# Shaping a minibinder for a Hahella acetyltransferase

The target is a Hahella acetyltransferase, from the group that includes N-acetylases of ribosomal proteins.

Target sequence: MYRCGFKTRRLYVYNLRCVTSTGEGDDLYRDVLRIITPSTTRFAPDDWRRVINRQDAKSWLEDRLAESPVYVVKQIATSAAVGFIFLHPIPLPLELTEWRLGYILGESYWSQGLGTELMEGIIGWARQNKGVAKISCGVARENAASVKMLERNNFHLASNHSGTVFYEYPIEQAELQME

Starting binder: MIYPPPYFNYRNPEEQIRFLQRIVAFLEALLREARREGASRARIRFIRSQLAFNRRLLRLVQRRARR

Backbone model:
Amino acid sequence: MYRCGFKTRRLYVYNLRCVTSTGEGDDLYRDVLRIITPSTTRFAPDDWRRVINRQDAKSWLEDRLAESPVYVVKQIATSAAVGFIFLHPIPLPLELTEWRLGYILGESYWSQGLGTELMEGIIGWARQNKGVAKISCGVARENAASVKMLERNNFHLASNHSGTVFYEYPIEQAELQME
Amino acid sequence: MIYPPPYFNYRNPEEQIRFLQRIVAFLEALLREARREGASRARIRFIRSQLAFNRRLLRLVQRRARR
Repeated sequence: MYRCGFKTRRLYVYNLRCVTSTGEGDDLYRDVLRIITPSTTRFAPDDWRRVINRQDAKSWLEDRLAESPVYVVKQIATSAAVGFIFLHPIPLPLELTEWRLGYILGESYWSQGLGTELMEGIIGWARQNKGVAKISCGVARENAASVKMLERNNFHLASNHSGTVFYEYPIEQAELQME
Repeated sequence: MIYPPPYFNYRNPEEQIRFLQRIVAFLEALLREARREGASRARIRFIRSQLAFNRRLLRLVQRRARR
């Protein structure tokens, strides 16, 4: 079982399921409307661009939670939600795990180094979780900004499939170094 | 900066379905191997939960693709 989240210098990230107080549903739907916009969903499925009211936001979130664990990314200074992480853990042999990862940041938080900082935090978080052997990301070939961010974080190109490029970051296993 | 969930990394529903089918097949094989090797109950339970989750996700994506 993974930790419920992590912190960086400016960001606090936690799993929506780890917060047992659920009286904050309306605040969460407002956060979805602020983050899930035509500009932030350019490379997402078309129906993500139709999230325009509270009911749409609720339905969008329910669909995402049915698909993977979802983490909210908050700015520490303001407590504002600035993005989401989607994490799909896949078991590997020898009790190892691969983390398949996606994320989205609200447009007003772009170009502030937050994407790079978030990915650094995810890498550090993966090292804190026993058995995580690598992080994997797929990116639309046309999404040059995300490709550059992954390369800045020392992800390596692993494969290409039908217009999607897949990057990986291997995680060193401390147990295997003991002698 | 936009990065969709892992299965959206494939552009169309057919590719998404094929990806999830491969994951399910991999997890089925992993479970057989874990049982053969006498893996812990916790390890077996973890693999089973991932298999159930990905089978459910495959059905969800298939339903969405039919419209």

Every structure and outcome here comes from prediction rather than measurement.

## The N-terminal loop

Tyr3→His is predicted to be neutral. In the binder's opening loop, Tyr3 rests against the target's Gly138 and Val139. Histidine keeps those contacts and adds hydrogen bonds to the target backbone at Phe43 and Gly138, but binder Tyr7 loses its hydrogen bond to target Glu67. The changes may cancel out. The parent, meaning the best design so far, remains the starting sequence.

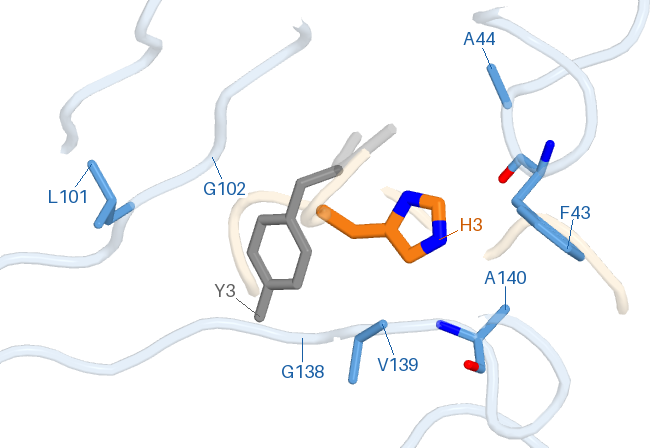
Tyr3→His near Phe43, Gly138 and Val139, with the old side chain gray, the new one orange and target residues blue. Here and below, any dashes link polar atoms that lie close in one sampled model; the discussion ignores those that don't recur across predictions.

## The helices around target Pro91

Gln50→Leu, in helix 3, ranks worse and is dropped. The glutamine lies against target Pro91. Leucine might seem a natural partner for a proline ring, but the model cannot place this variant reliably, so contacts offer no explanation.

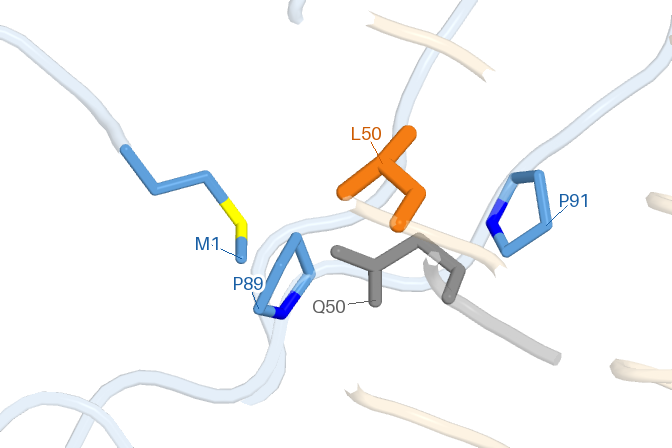
Gln50→Leu beside target Pro89 and Pro91.

With Arg43→Pro + Arg64→Gln, the design is far less likely to bind, by the model. In the parent's helix 3, Arg43 hydrogen-bonds to the backbone of target Leu92, and binder Arg64 forms salt bridges with target Asp63 and Glu67. The variant has no dependable placement. Both charges go, and proline may distort the helix, but the effects cannot be separated.

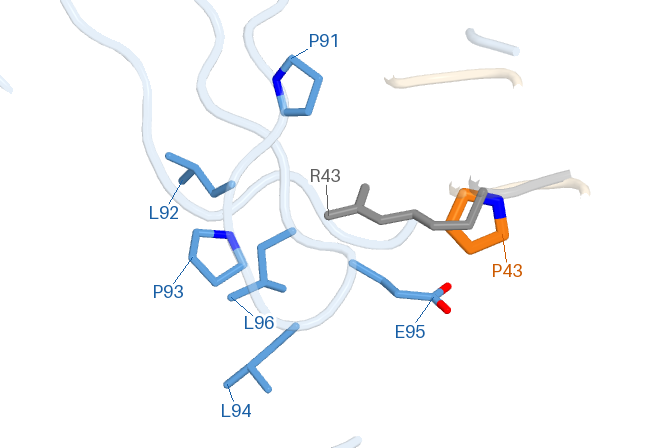
Arg43→Pro laid onto the parent's pose, near target Leu92 and Glu95.

Phe26→Tyr + Phe46→Arg comes out ahead in the prediction and becomes the parent. In helix 2, the ring at position 26 moves from target Leu92 to Pro91, while position 46 in helix 3 leaves Pro91 and finds no steady partner. Binder Phe19 and Ile23 gain contact with target Ile90, and Ile23 also meets Pro91, though binder Leu30 and Arg43 lose some contacts. Helix 2 may sit better on this nonpolar strand, but neither substitution can take the credit alone.

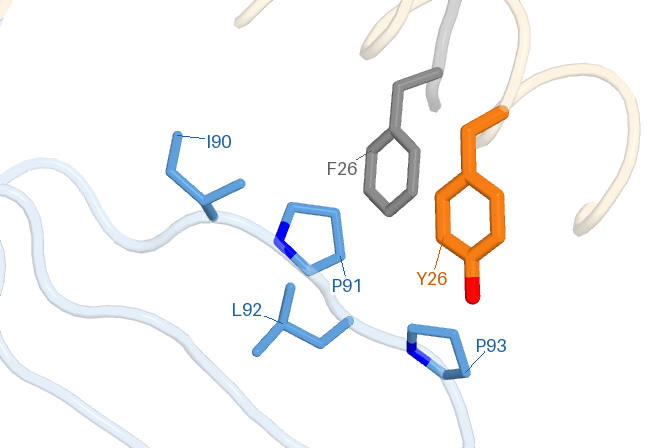
Phe26→Tyr along target Ile90, Pro91 and Leu92.

## The loop beside target Gly138

Predicted affinity is about the same with Pro4→Leu, so the proline stays. It lies against target Trp48 and Phe86, whereas leucine reaches Gly138 and Val139, and binder Tyr3 loses touch with Gly138. This looks like an even trade of packing surfaces.

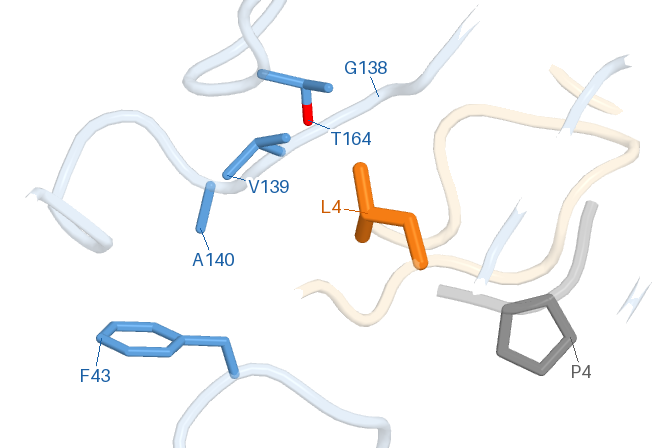
Pro4→Leu near target Gly138 and Val139, with the parent laid onto the new pose.

Tyr3→Leu ranks better and is carried forward. Leucine keeps the backbone hydrogen bond to target Gly138 and the packing with Gly138 and Val139, but gives up Phe43, Ala140 and Thr164. Elsewhere, binder Tyr7 reaches target Arg64, and binder Phe8 gains a backbone hydrogen bond to target Thr164. A compact aliphatic side chain may let the neighbouring helix settle more favorably.

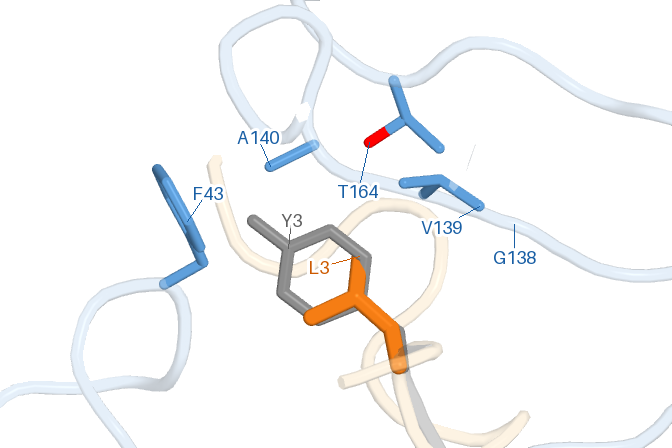
Tyr3→Leu among target Phe43, Gly138 and Val139.

## Across the target's sheet and nearby loops

Tyr10→Asn + Phe19→Ala is predicted to be strongly deleterious. Tyr10, in the loop after helix 1, touches target Pro45 and hydrogen-bonds to the Phe43 backbone, while asparagine only grazes Thr164 and Phe166. In helix 2, Phe19 covers target Ile90 and Arg100, and alanine holds neither. The binder shifts, plausibly from the combined loss of aromatic surface, and the parent stands.

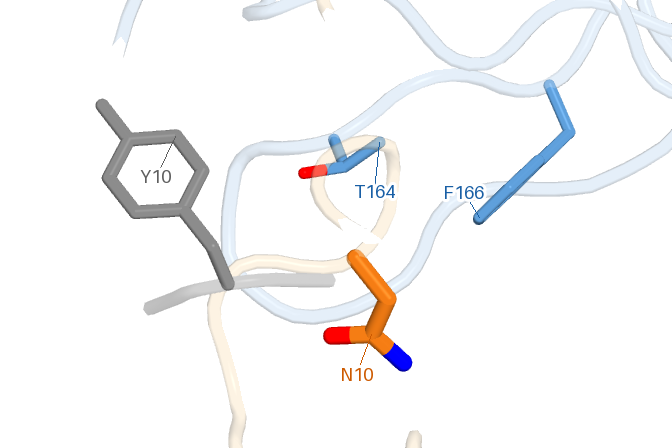
Tyr10→Asn near target Thr164 and Phe166, with the parent laid onto the new pose.

Phe53→Ile lowers predicted affinity and is not kept. From helix 3, the phenylalanine spans target Glu67, Ser68 and His88. Isoleucine meets Pro69 and Pro89 instead, and although binder Gln50 and Asn54 gain hydrogen bonds, binder Met1 and Tyr7 lose packing. A flat ring probably suits the surface by His88 better than a branched chain does.

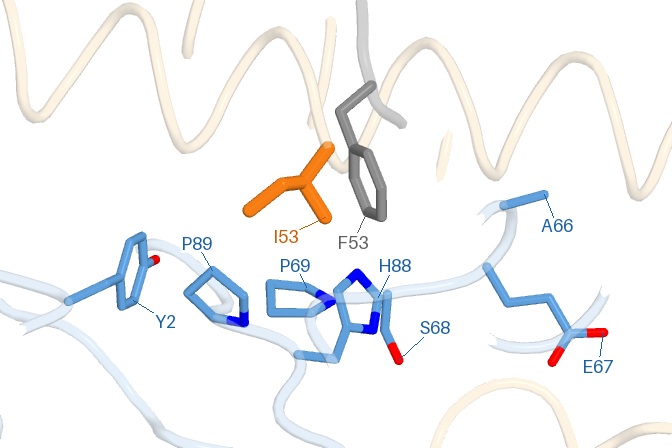
Phe53→Ile near target Glu67, Pro69, His88 and Pro89.

Pro5→His + Arg56→Tyr falls far behind the parent in the prediction. Pro5, in helix 1, nestles among target Phe86, His88, Arg100 and Leu101, of which histidine retains only Phe86. In helix 3, tyrosine loses Arg56's hydrogen bond to the backbone of target Ala66. The binder moves, and either loss could be responsible.

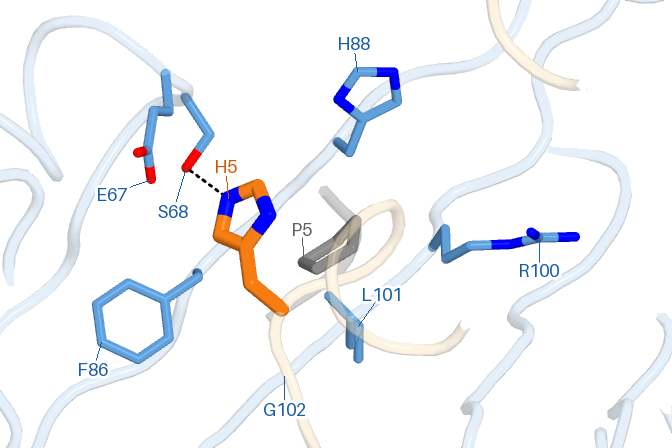
Pro5→His among target Phe86, His88, Arg100 and Leu101.

## The target's Ile90 to Glu95 stretch

Arg43→Ala ranks far worse. In this parent, Arg43 forms a salt bridge with target Glu95, which the short, uncharged alanine scarcely reaches. The binder shifts and loses contacts as far away as its N-terminus, suggesting that the charge pair helps position the whole molecule.

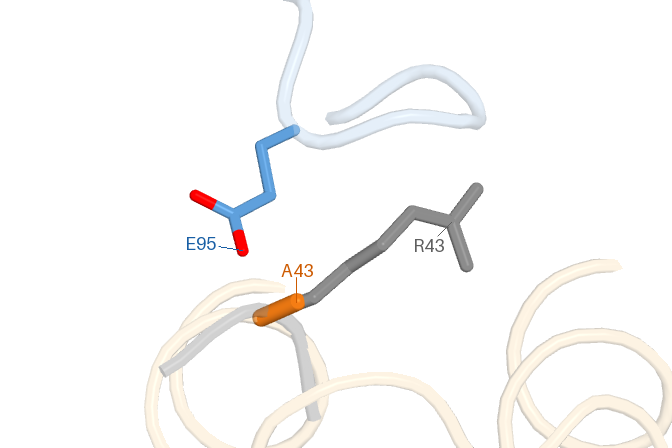
Arg43→Ala opposite target Glu95, with the parent laid onto the new pose.

Predicted affinity is much lower for Leu27→Phe. Both side chains reach target Pro91 from helix 2, so the local contact does not explain the drop. Farther off, binder Tyr7 loses its packing with target Trp48 and Arg64, and binder Tyr10 with target Pro45. The bulkier ring may subtly disturb the fit.

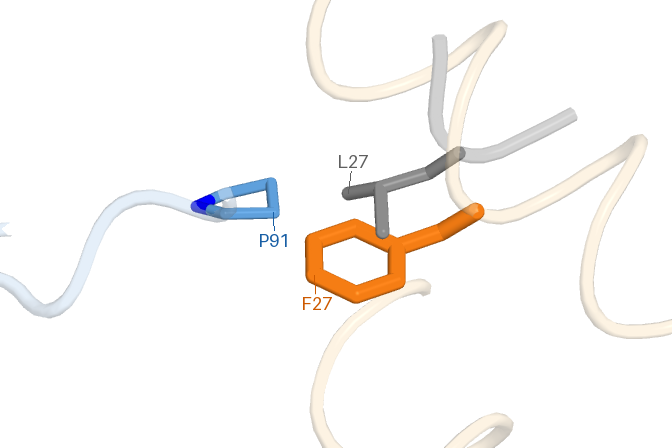
Leu27→Phe beside target Pro91.

By the model, Ile23→Met is far less likely to bind, and the parent again stands. Ile23, also in helix 2, sits against target Ile90 and Pro91, while the variant cannot be placed with confidence. Since methionine is nonpolar too, isoleucine's stiffer, branched shape may be what matters.

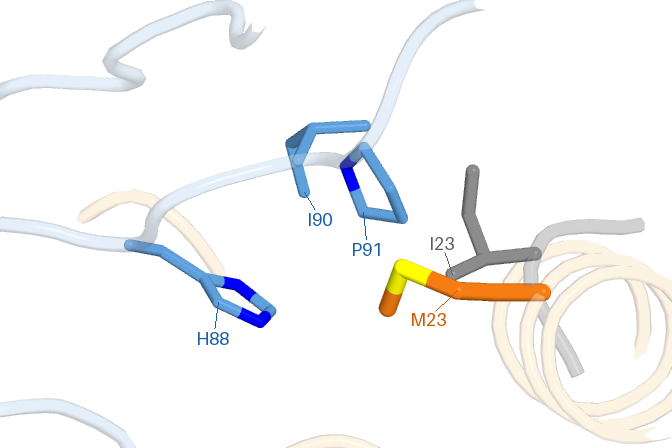
Ile23→Met near target His88, Ile90 and Pro91.

## Helix 2 and the loop before it

Asn12→Gln + Phe19→Tyr comes out behind in the prediction. Lengthening loop residue 12 removes its hydrogen bond to target Ser162. Tyr19 stays against target Arg100 and adds a hydrogen bond to it, but leaves Ile90. Either substitution might contribute, and neither is kept.

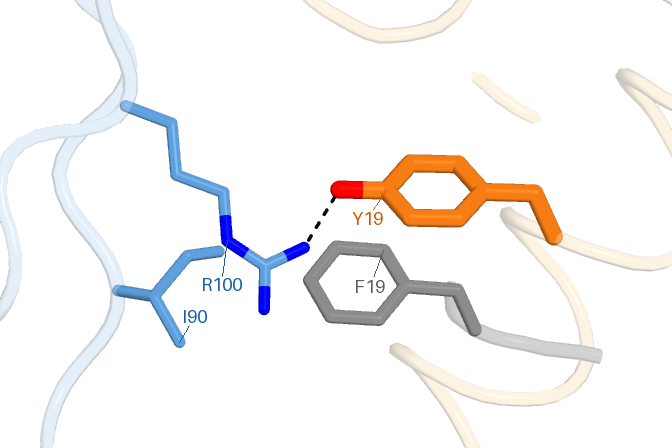
Phe19→Tyr in the double variant, with target Ile90 and Arg100.

On its own, Phe19→Tyr ranks far worse than the parent. It again trades target Ile90 for a hydrogen bond to Arg100, and this time the binder shifts and loses N-terminal contacts. The hydroxyl may draw the ring away from a more useful nonpolar partner. Why the double variant suffers less is unclear.

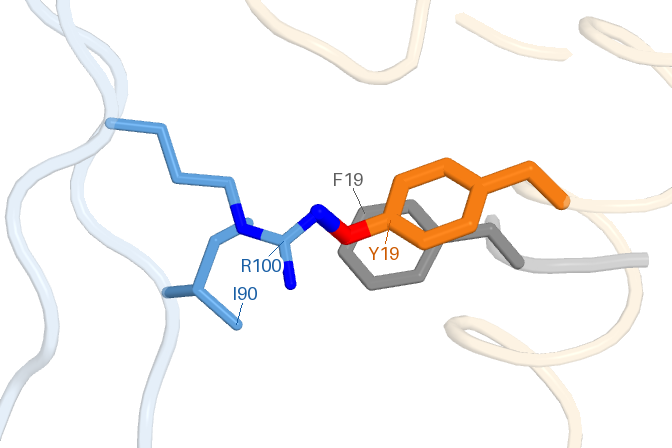
Phe19→Tyr alone, with target Ile90 and Arg100.

Arg11→Ser + Leu27→Val is predicted to be deleterious and is set aside. Loop residue 11 exchanges a salt bridge with target Glu142 for a hydrogen bond to the Ser162 backbone. The shorter Val27 only brushes target Pro91, and binder Ile23 loses that proline too. Lost charge pairing, looser packing or both could account for the result.

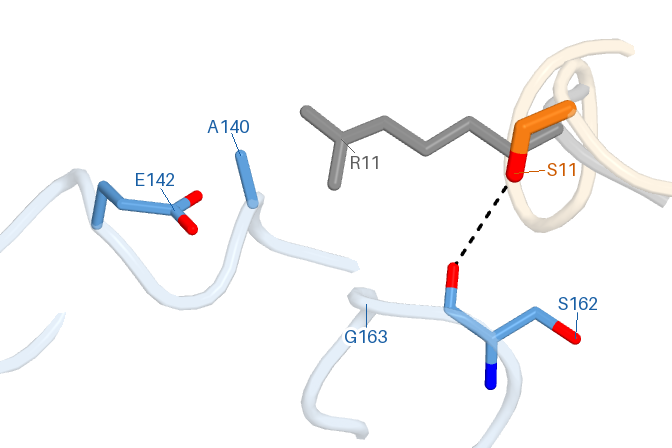
Arg11→Ser near target Glu142 and Ser162.

## In and around helix 1

Phe8→Gln is predicted to be beneficial and joins the parent. In helix 1, Phe8 touches target Arg100, Cys137, Gly138 and Phe166. Glutamine keeps Arg100, Gly138 and the backbone hydrogen bond to Thr164, and adds hydrogen bonds to the target backbone at Leu101 and Gly138. Binder Leu3 meanwhile leaves Gly138 for target Phe43 and Ala44. The amide probably helps by satisfying backbone groups that a phenyl ring can only cover.

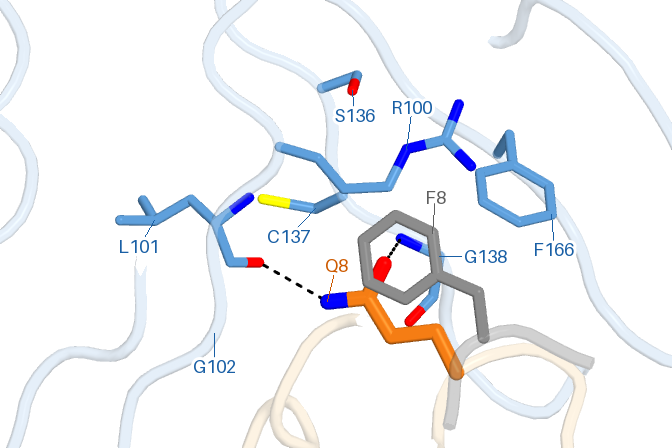
Phe8→Gln among target Arg100, Leu101, Gly138 and Phe166.

For Tyr10→Asn + Arg43→Glu, predicted affinity is far lower. Asn10 loses the tyrosine's contact with target Pro45. Over in helix 3, Glu43 puts a negative charge beside target Glu95 where there was a salt bridge. Repulsion is a likely contributor, though its share is not isolated here.

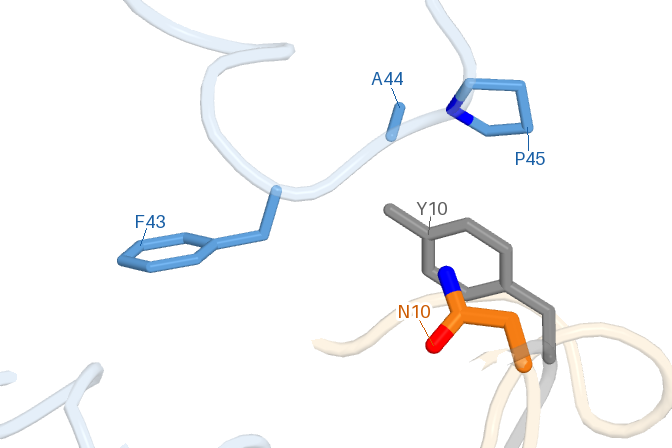
Tyr10→Asn near target Phe43, Ala44 and Pro45.

Pro6→Glu + Tyr10→Asn comes out far behind in the prediction. Pro6, in helix 1, only skims target Glu67, whereas glutamate gains a hydrogen bond to His88 and a salt bridge with Arg100. However, Asn10 has no steady partner, and binder Tyr7 loses packing with target Trp48 and Arg64. The new polar contacts apparently cannot offset the lost packing, or perhaps the loss of proline's rigidity.

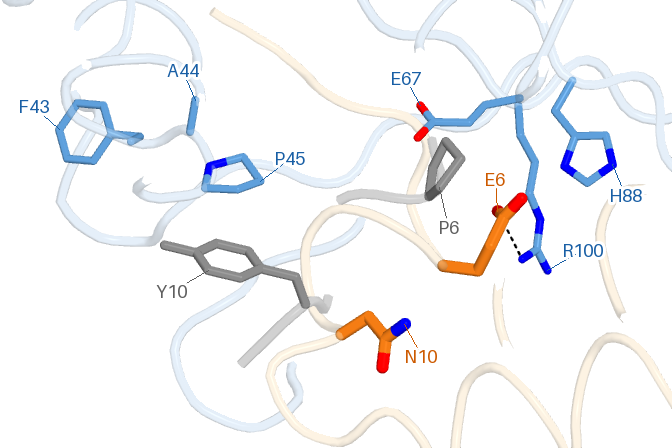
Pro6→Glu + Tyr10→Asn with target Pro45, Glu67, His88 and Arg100.

## What this target wants from a binder

The best design carries Tyr3→Leu + Phe8→Gln + Phe26→Tyr + Phe46→Arg. It ranks far better than the start, and its predicted interface is confident.

Best design: MILPPPYQNYRNPEEQIRFLQRIVAYLEALLREARREGASRARIRRIRSQLAFNRRLLRLVQRRARR

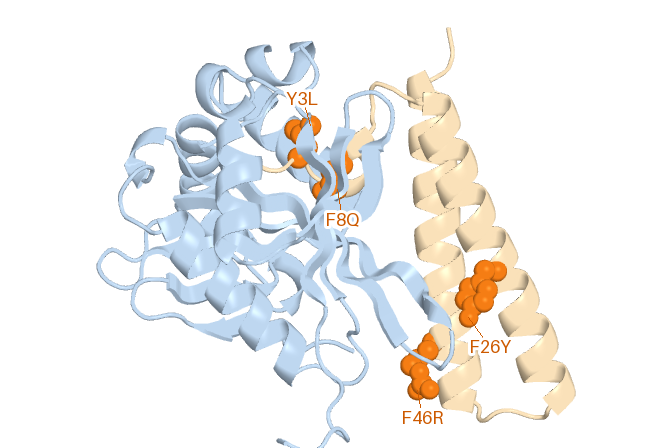
The whole final complex, with the target pale blue, the binder pale orange and side chains that differ from the start as orange spheres.

At the binder's N-terminal end, the predictions favor leucine at position 3 and glutamine at 8, where an amide can bond to the target backbone. Around them, Met1, Ile2, Pro5 and Tyr7 supply broad packing. Tyr10 on target Pro45 and Arg11 opposite target Glu142 also look worth keeping, though they, like Pro5, are only changed alongside other residues.

Along helix 2, the predictions favor a closely fitted nonpolar face against target Ile90 and Pro91, built from Phe19, Ile23, Leu27 and the ring of Tyr26. In helix 3, they favor a positive charge at 43 for target Glu95 and an aromatic ring at 53 beside target His88.

They disfavor removing or reversing that charge, adding a hydroxyl at 19, reshaping 23 or 27, and placing leucine at 50. An extra hydrogen bond or salt bridge is no guarantee of higher predicted affinity, especially when existing packing is lost with it.